# Shaping a nanobody against a Streptomyces acetyltransferase

The starting design is a 113-residue nanobody (VHH) that sits across helices and a neighbouring strand of its target, a Streptomyces acetyltransferase. All structures and binding outcomes here are computed, not measured.

Target sequence: MEVRVGYPKIRRITAGDTLRILCGDEALTHRVSAVKEYDSFTALLDAEDPAAIGGMDMTRDELVAAIREIYPPEKEALGVFALHLAPTRAVG

Starting design: QVQLQESGGGLVQPGGSLRLSCAASGTTASLKAVGWYRQAPGKERELVASIIGGIFIDYAESVEGRFTISRDNVKNTLYLQMNSLKPEDTAMYYCRDFLRLSWGQGTQVTVSS

Predicted complex (target, then binder):
Amino acid sequence: MEVRVGYPKIRRITAGDTLRILCGDEALTHRVSAVKEYDSFTALLDAEDPAAIGGMDMTRDELVAAIREIYPPEKEALGVFALHLAPTRAVG
Amino acid sequence: QVQLQESGGGLVQPGGSLRLSCAASGTTASLKAVGWYRQAPGKERELVASIIGGIFIDYAESVEGRFTISRDNVKNTLYLQMNSLKPEDTAMYYCRDFLRLSWGQGTQVTVSS
Repeated sequence: MEVRVGYPKIRRITAGDTLRILCGDEALTHRVSAVKEYDSFTALLDAEDPAAIGGMDMTRDELVAAIREIYPPEKEALGVFALHLAPTRAVG
Repeated sequence: QVQLQESGGGLVQPGGSLRLSCAASGTTASLKAVGWYRQAPGKERELVASIIGGIFIDYAESVEGRFTISRDNVKNTLYLQMNSLKPEDTAMYYCRDFLRLSWGQGTQVTVSS
């Protein structure tokens, strides 16, 4: 899962689109399987599967603090999008 | 408190590439929420790219498609791959840790023919 703010380019993303996503130090290609919009980052974090979110050993509070550092409330008001991804490569 | 040190800047021709590095030291810290800023002469420092956890990645519109942010959690190092560089990319580039609110000292990137 990837999370984005609702800039115009993000709002154009639909299921079936291809995204280049960083996984660790690699850029991998993923297919978007679903797009879900939320009113806030906390609403997204409350609704989404913790396993899909918690892949980087960050607590919820750490995520929110970092997001607030770079996204002022007016950016969050654009909408917060969860981009659900399908693997483009089998995991062995 | 974490210490951040940028490297990899330099003089490059338009259309060229550079890779910036930001090494973290001081305390035991993984770079969980980090980004790159730049400051051109006479301008304010602006966010260029950010990576928060493994799921939040964003770029300034002016660099999207040309710059790629990445992170090596084992080495506690943040990278910025800059391709198709333009004269307007000329700036001092800084890394920042968003959880500790700390800055590096900067590395100069100059794009000139």

Numbering runs sequentially along each chain rather than following an antibody scheme. In the binder's CDR2 loop, Ile52, Ile55 and Phe56 meet a nonpolar surface that includes target Val3, Phe41, Ile67 and Ile70. In CDR3, Phe98 also rests on target Ile70, and Arg96 forms a salt bridge with target Glu69. Lys32 in CDR1 pairs with target Glu62. Each variant is made from the best design so far, called the working design, and compared with it.

## Ser50Glu and Ile51Val

Does this CDR2 variant outperform the working design at binding? No, it is predicted to underperform and is set aside. Binder Ser50 only grazes target Ile70, and Ile51 has no lasting contact. The variant cannot be placed reliably on the target, so a penalty for putting charge near that isoleucine is only a guess.

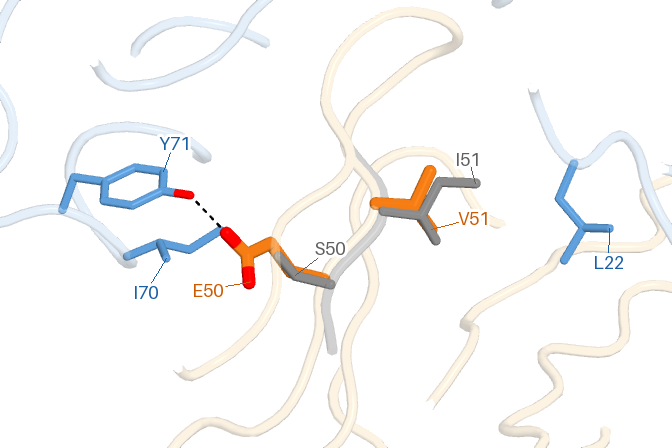
Ser50Glu and Ile51Val, with old side chains in gray, new ones in orange, and target Leu22, Ile70 and Tyr71 in blue. Throughout, dashed lines are the polar contacts of just the one model drawn; the discussion ignores those that don't recur across predictions.

## Gly54Ser and Arg96Asp

Does this variant retain less affinity than the working design? Yes, it is predicted to retain less and is dropped. No dependable pose emerges. Binder Gly54 had little contact to lose, whereas Arg96 paired with target Glu69. An aspartate could repel that glutamate, though either substitution may be responsible.

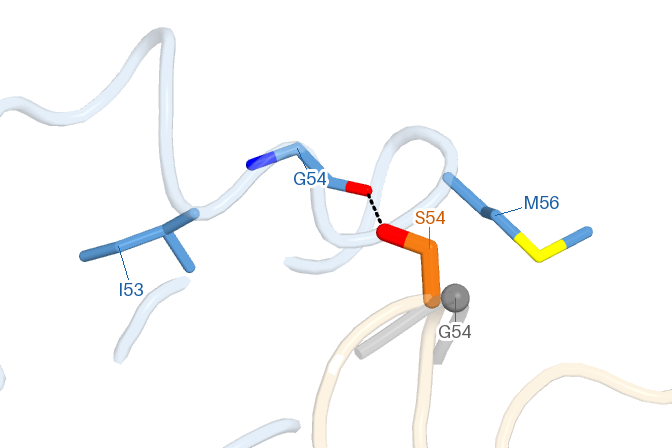
Gly54Ser beside target Ile53, Gly54 and Met56.

## Ile52Tyr and Asp58Trp

Would these aromatics in CDR2 hurt how the binder sticks? No, little effect is expected, and the working design stays. Tyr52 keeps only target Ile70 from isoleucine's broad patch, while Trp58 leans on Ile70 and hydrogen-bonds to target Tyr71. The pose shifts, breaking binder Ile55's backbone bond to target Val3 but letting binder Tyr37 bond to target Glu69. Gains and losses may cancel.

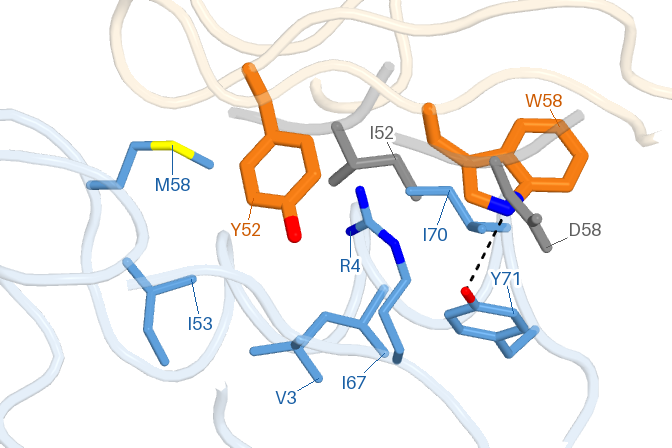
Ile52Tyr and Asp58Trp among target Met58, Ile67, Ile70 and Tyr71.

## Ile55Val and Phe56Arg

Does this pair bind better than the working design? No, the two are predicted to perform alike, so neither substitution is kept. Val55 trades target Met1 for Glu2. Arg56 gives up phenylalanine's nonpolar contacts, but forms a salt bridge with target Glu2 and backbone hydrogen bonds with Val3 and Arg4, which plausibly compensate.

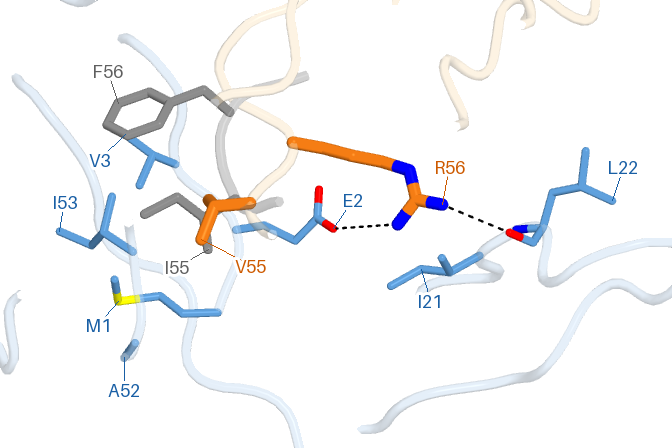
Phe56Arg and Ile55Val near target Met1, Glu2, Val3 and Ile53.

## Thr28Asp and Phe56Pro

Is affinity lower with these substitutions? No, computed affinity is about the same, and the working design stands. Position 28 in CDR1 has no stable contact either way. Pro56 loses the ring's hydrophobic packing, but takes over binder Ile55's backbone bond to target Val3. Binder Ile57 now reaches target Val3, Phe41 and Tyr71, apparently standing in for the missing ring.

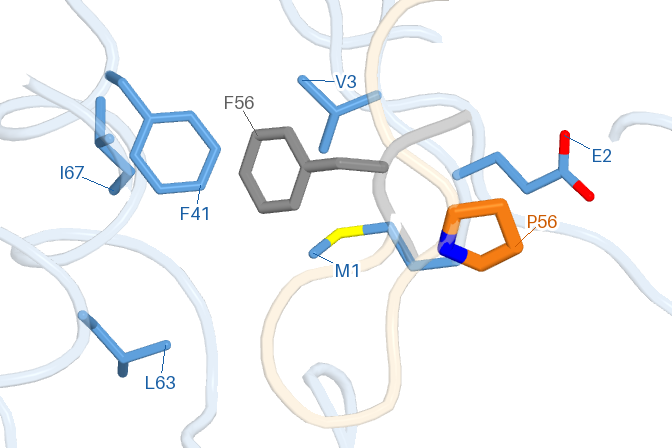
Phe56Pro with target Glu2, Val3, Phe41 and Ile67.

## Ile52Gly and Gly53Leu

Would this CDR2 pair weaken the binder's hold? Yes, it is predicted to hurt badly and is discarded. Glycine removes the side chain that lay against target Met58, Ala66, Ile67 and Ile70, while leucine adds bulk where contact was slight. Lost packing or crowding could be at fault, but there is no trustworthy pose to check.

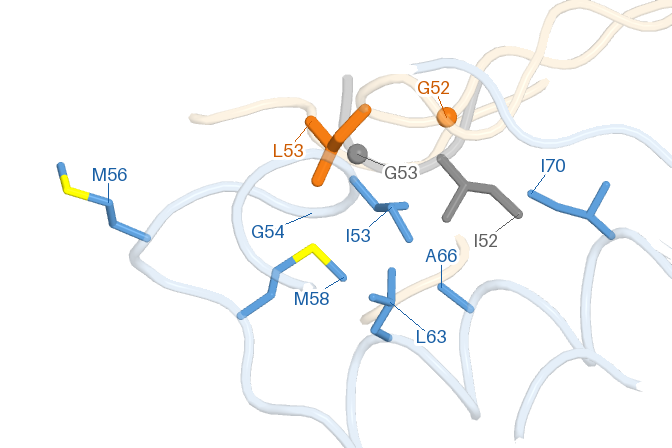
Gly53Leu and Ile52Gly near target Met56, Met58, Ala66 and Ile70.

## Lys32Arg and Ile52Phe

Do these larger side chains outperform the originals? No, predicted binding is similar, and they are not adopted. Arg32 preserves lysine's salt bridge to target Glu62 and hydrogen bond to the Asp57 backbone. Phe52 exchanges target Met58 for Leu63 and Tyr71, while binder Phe56 loses target Ile67. The packing seems rearranged rather than improved.

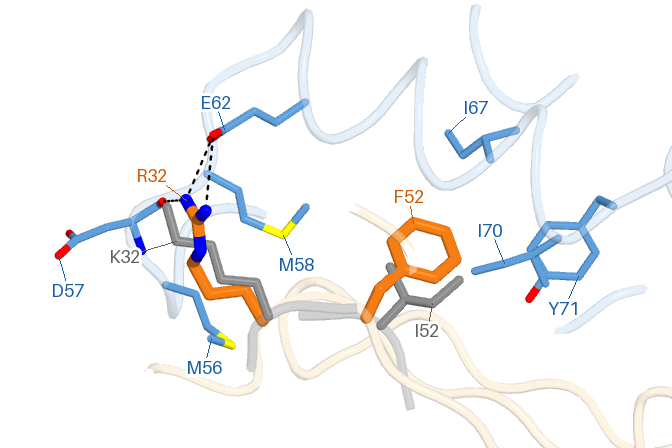
Ile52Phe and Lys32Arg with target Asp57, Met58, Glu62 and Ile70.

## Gly54Tyr and Ile55Leu

Does this variant give up any affinity? No, it is expected to retain about as much, leaving the working design unchanged. Tyr54 settles against target Met56, which glycine only brushed. That may offset the losses nearby: Leu55 keeps only target Met1, without the backbone bond to Val3, and binder Phe56 leaves target Leu63.

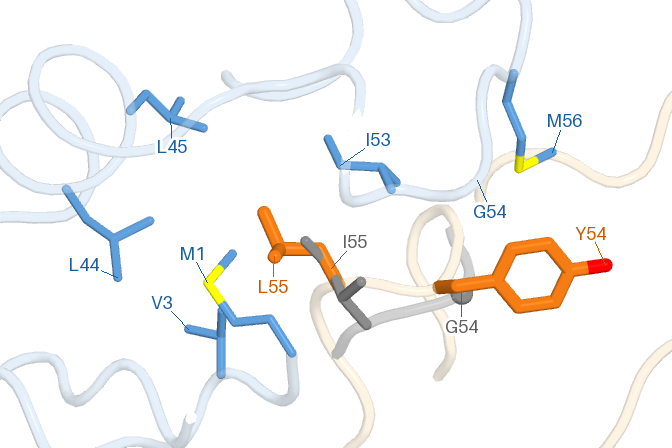
Ile55Leu and Gly54Tyr beside target Met1, Val3, Ile53 and Met56.

## Phe56Met and Ile57Val

Would these substitutions hurt binding? No, they are actually predicted to help, and both enter the working design. The binder's new Met56 keeps target Val3 and Phe41, exchanging Leu63 and Ile67 for Tyr71. Val57, like isoleucine before it, hardly meets the target. Flexible, nonpolar methionine may suit this surface, but the contacts do not clearly explain the gain.

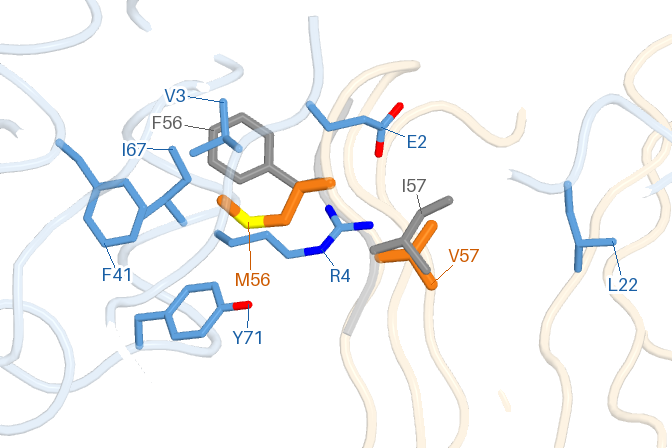
Phe56Met and Ile57Val with target Val3, Arg4, Phe41 and Tyr71.

## Gly53Asn and Met56Phe

Does this variant outperform the new working design? Yes, it is predicted to bind better and is carried forward. Where glycine offered little, Asn53 hydrogen-bonds to the backbone of target Ile53 and Met56 and touches Met58. Phe56 recovers target Leu63 and Ile67, and binder Val57 gains a backbone bond with target Val3. Together these may outweigh losses such as binder Asp58's hydrogen bond to target Tyr71.

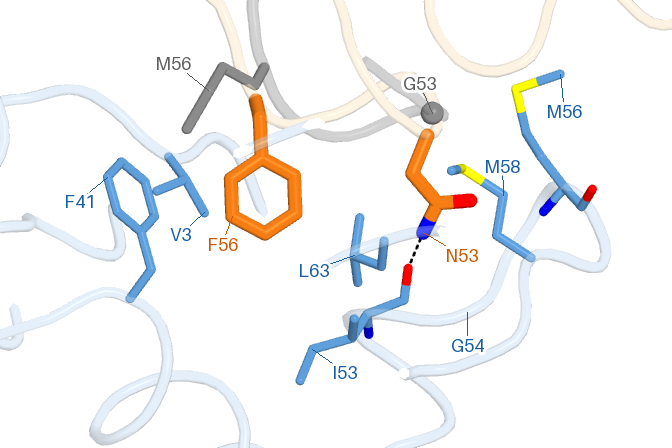
Met56Phe and Gly53Asn among target Val3, Phe41, Ile53 and Met56.

## Lys32Pro and Val57Leu

Does this pair leave the binder with less affinity? No, it is predicted to hold more and becomes the working design. Pro32 cannot donate lysine's hydrogen bond to target Asp57, but rests against Asp57 and Met58, while binder Ser30 gains a bond to that aspartate. Leu57 retains valine's backbone bonds to target Val3, Arg4 and Tyr71. Proline may steady CDR1, although its contribution is not isolated.

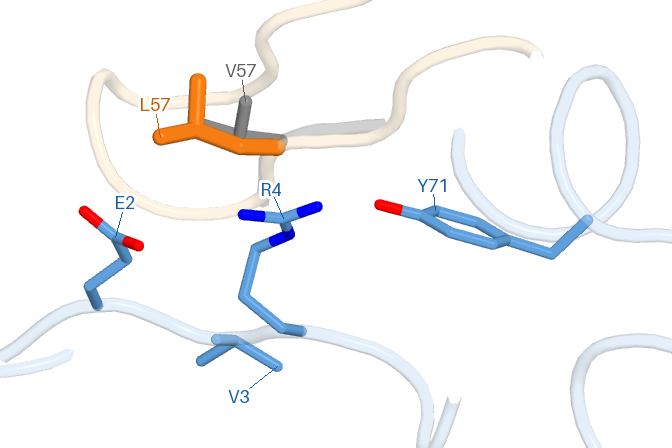
Val57Leu beside target Glu2, Val3, Arg4 and Tyr71.

## Pro32Met and Leu101Lys

Would these changes loosen the binder's grip? No, the prediction shows no real effect, and they are not kept. Met32 covers target Asp57 and Met58 as proline does, though binder Ser30 loses its hydrogen bond. In CDR3, Lys101 only skims target Glu69, where leucine made steady contact. Opposite charges nearby do not guarantee a salt bridge.

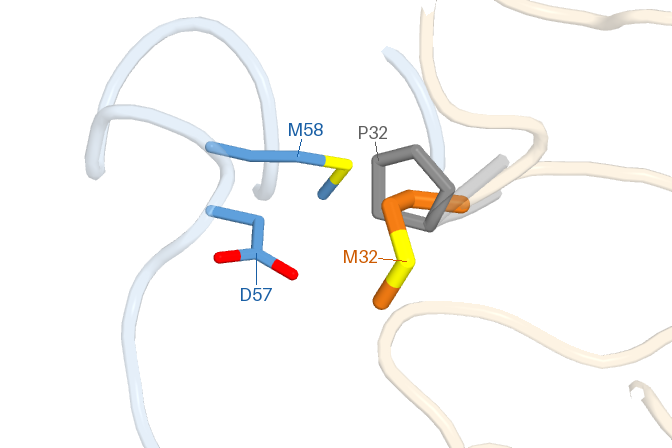
Pro32Met next to target Asp57 and Met58.

## Phe56Met and Leu57Thr

Does this variant beat the working design at binding? No, it is predicted to fall far short and is dropped. Binder Met56 trades target Phe41 for Tyr71. Thr57 loses leucine's backbone bonds to target Val3, Arg4 and Tyr71, and the binder's framework Glu64 loses a salt bridge to target Arg4. Since methionine was part of an earlier gain, the disrupted strand pairing is the likelier cause.

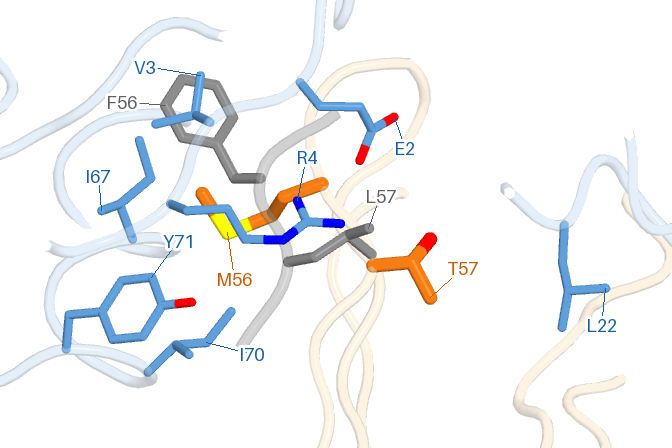
Phe56Met and Leu57Thr with target Glu2, Val3, Arg4 and Tyr71.

## Ala29Pro and Ser50Asp

Does the binder retain less affinity with this pair? Yes, modelled affinity falls, so the working design stays. Position 29 makes no regular contact before or after. Asp50 keeps serine's contact with target Ile70 and adds a hydrogen bond to Tyr71, so the contacts alone do not explain the decline. Both acids tried at position 50 accompany setbacks, suggesting a cost for burying charge there.

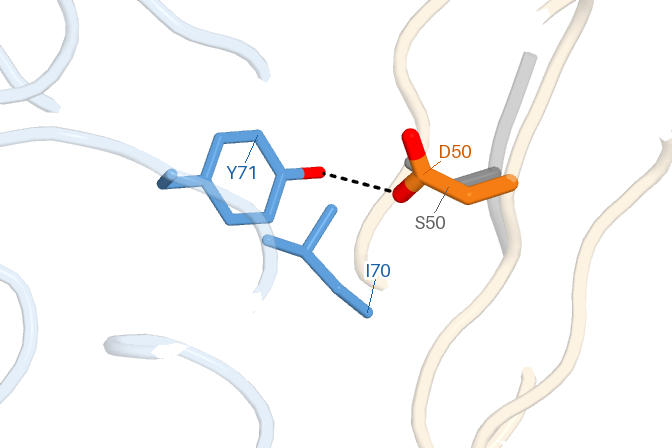
Ser50Asp beside target Ile70 and Tyr71.

## Phe56His and Phe98Leu

Would replacing both phenylalanines hurt binding? Yes, a large loss is predicted, and both are retained. The more polar His56 leaves target Val3, Phe41 and Ile67 for Glu2 and Arg4. Leu98 keeps target Ile70 but loses Glu69. Hydrogen bonds from binder Asn53 to target Ile53 and from binder Ile55 to target Val3 also disappear. Other replacements of Phe56 were tolerated, so the damage may reflect these combined losses.

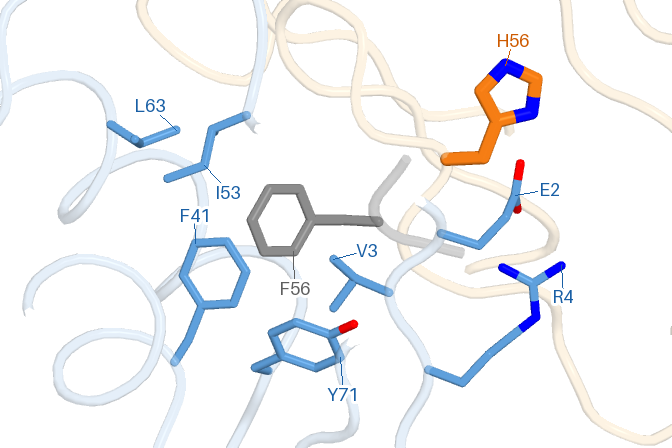
Phe56His with target Glu2, Val3, Arg4 and Phe41.

## Ile52Leu and Ile55Val

Does this aliphatic pair outperform the working design? Yes, predicted binding improves, and both substitutions are kept. Leu52 exchanges target Ile67 for Met58 and Leu63 while holding Ala66 and Ile70. The smaller Val55 releases target Ile53 but keeps its backbone bond to Val3. Binder Phe56 now reaches target Leu44 and Ile53, perhaps because its reshaped neighbours let the ring settle in.

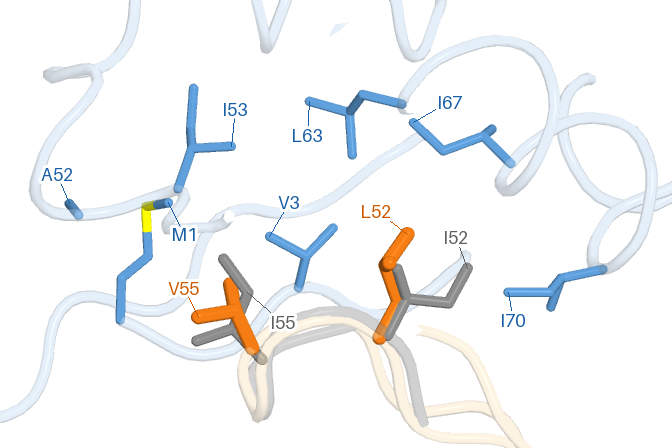
Ile52Leu and Ile55Val among target Val3, Ile53, Leu63 and Ile70.

## Asp58Met and Arg96Leu

Is less affinity retained when these charges become nonpolar? Yes, far less is predicted, and the variant is rejected. Binder Met58 lies against target Ile70, Tyr71 and Lys75, but lacks aspartate's hydrogen bond to Tyr7 and salt bridge to Lys75. Leu96 loses arginine's salt bridge with target Glu69. The added packing appears a poor substitute for these polar partnerships.

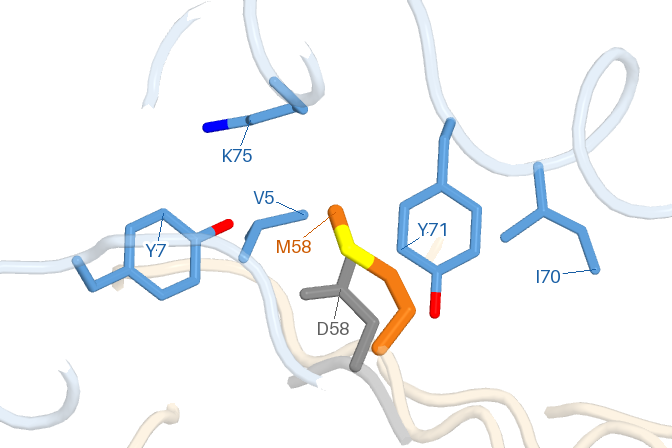
Asp58Met near target Tyr7, Ile70, Tyr71 and Lys75.

## Asp58Ser and Leu101Val

Would these smaller side chains hurt how the binder sticks? Yes, they are predicted to hurt greatly, and neither is kept. Ser58 still touches target Tyr71 but loses the links to Tyr7 and Lys75, and Val101 no longer reaches target Glu69. As in the previous variant, binder Leu57 loses its backbone bond to target Arg4, hinting that Asp58 also helps position its neighbour.

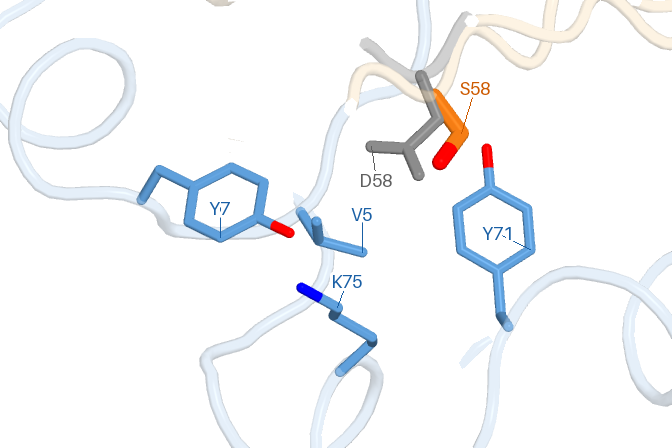
Asp58Ser near target Val5, Tyr7, Tyr71 and Lys75.

## The final design and what the target wants

The best design overall comes from the Ile52Leu and Ile55Val variant. Relative to the start it carries Lys32Pro, Ile52Leu, Gly53Asn, Ile55Val and Ile57Leu. It is predicted to bind far better, with a confidently modelled interface.

Final design: QVQLQESGGGLVQPGGSLRLSCAASGTTASLPAVGWYRQAPGKERELVASILNGVFLDYAESVEGRFTISRDNVKNTLYLQMNSLKPEDTAMYYCRDFLRLSWGQGTQVTVSS

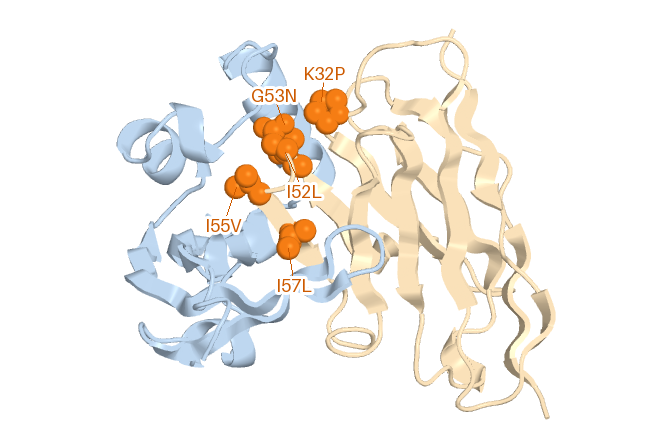
The whole final complex, with the target in pale blue, the binder in pale orange and side chains that differ from the start as orange spheres.

Because substitutions come in pairs, preferences at single positions remain inferences. The predictions favor an interface carried by CDR2, with a nonpolar centre: Leu52 against target Met58, Leu63, Ala66 and Ile70, and Phe56 against target Val3, Phe41, Leu44, Ile53 and Ile67. Alongside these, they favor aliphatic residues at binder positions 55 and 57, whose backbones pair with target Val3, and asparagine at binder position 53. Position 32 in CDR1 accepts several kinds of side chain.

Around that centre, the predictions favor matched charges, with binder Asp58 facing target Lys75 and binder Arg96 facing target Glu69, supported by the binder's nonpolar Phe98 and Leu101. They argue against acids at binder position 50, glycine at 52 combined with leucine at 53, and changes that undo the backbone bonds at 57. Phe56 and Asp58 can be replaced in the starting design when other contacts appear to compensate, but once the loop's wider network has formed, the predictions favor leaving both in place.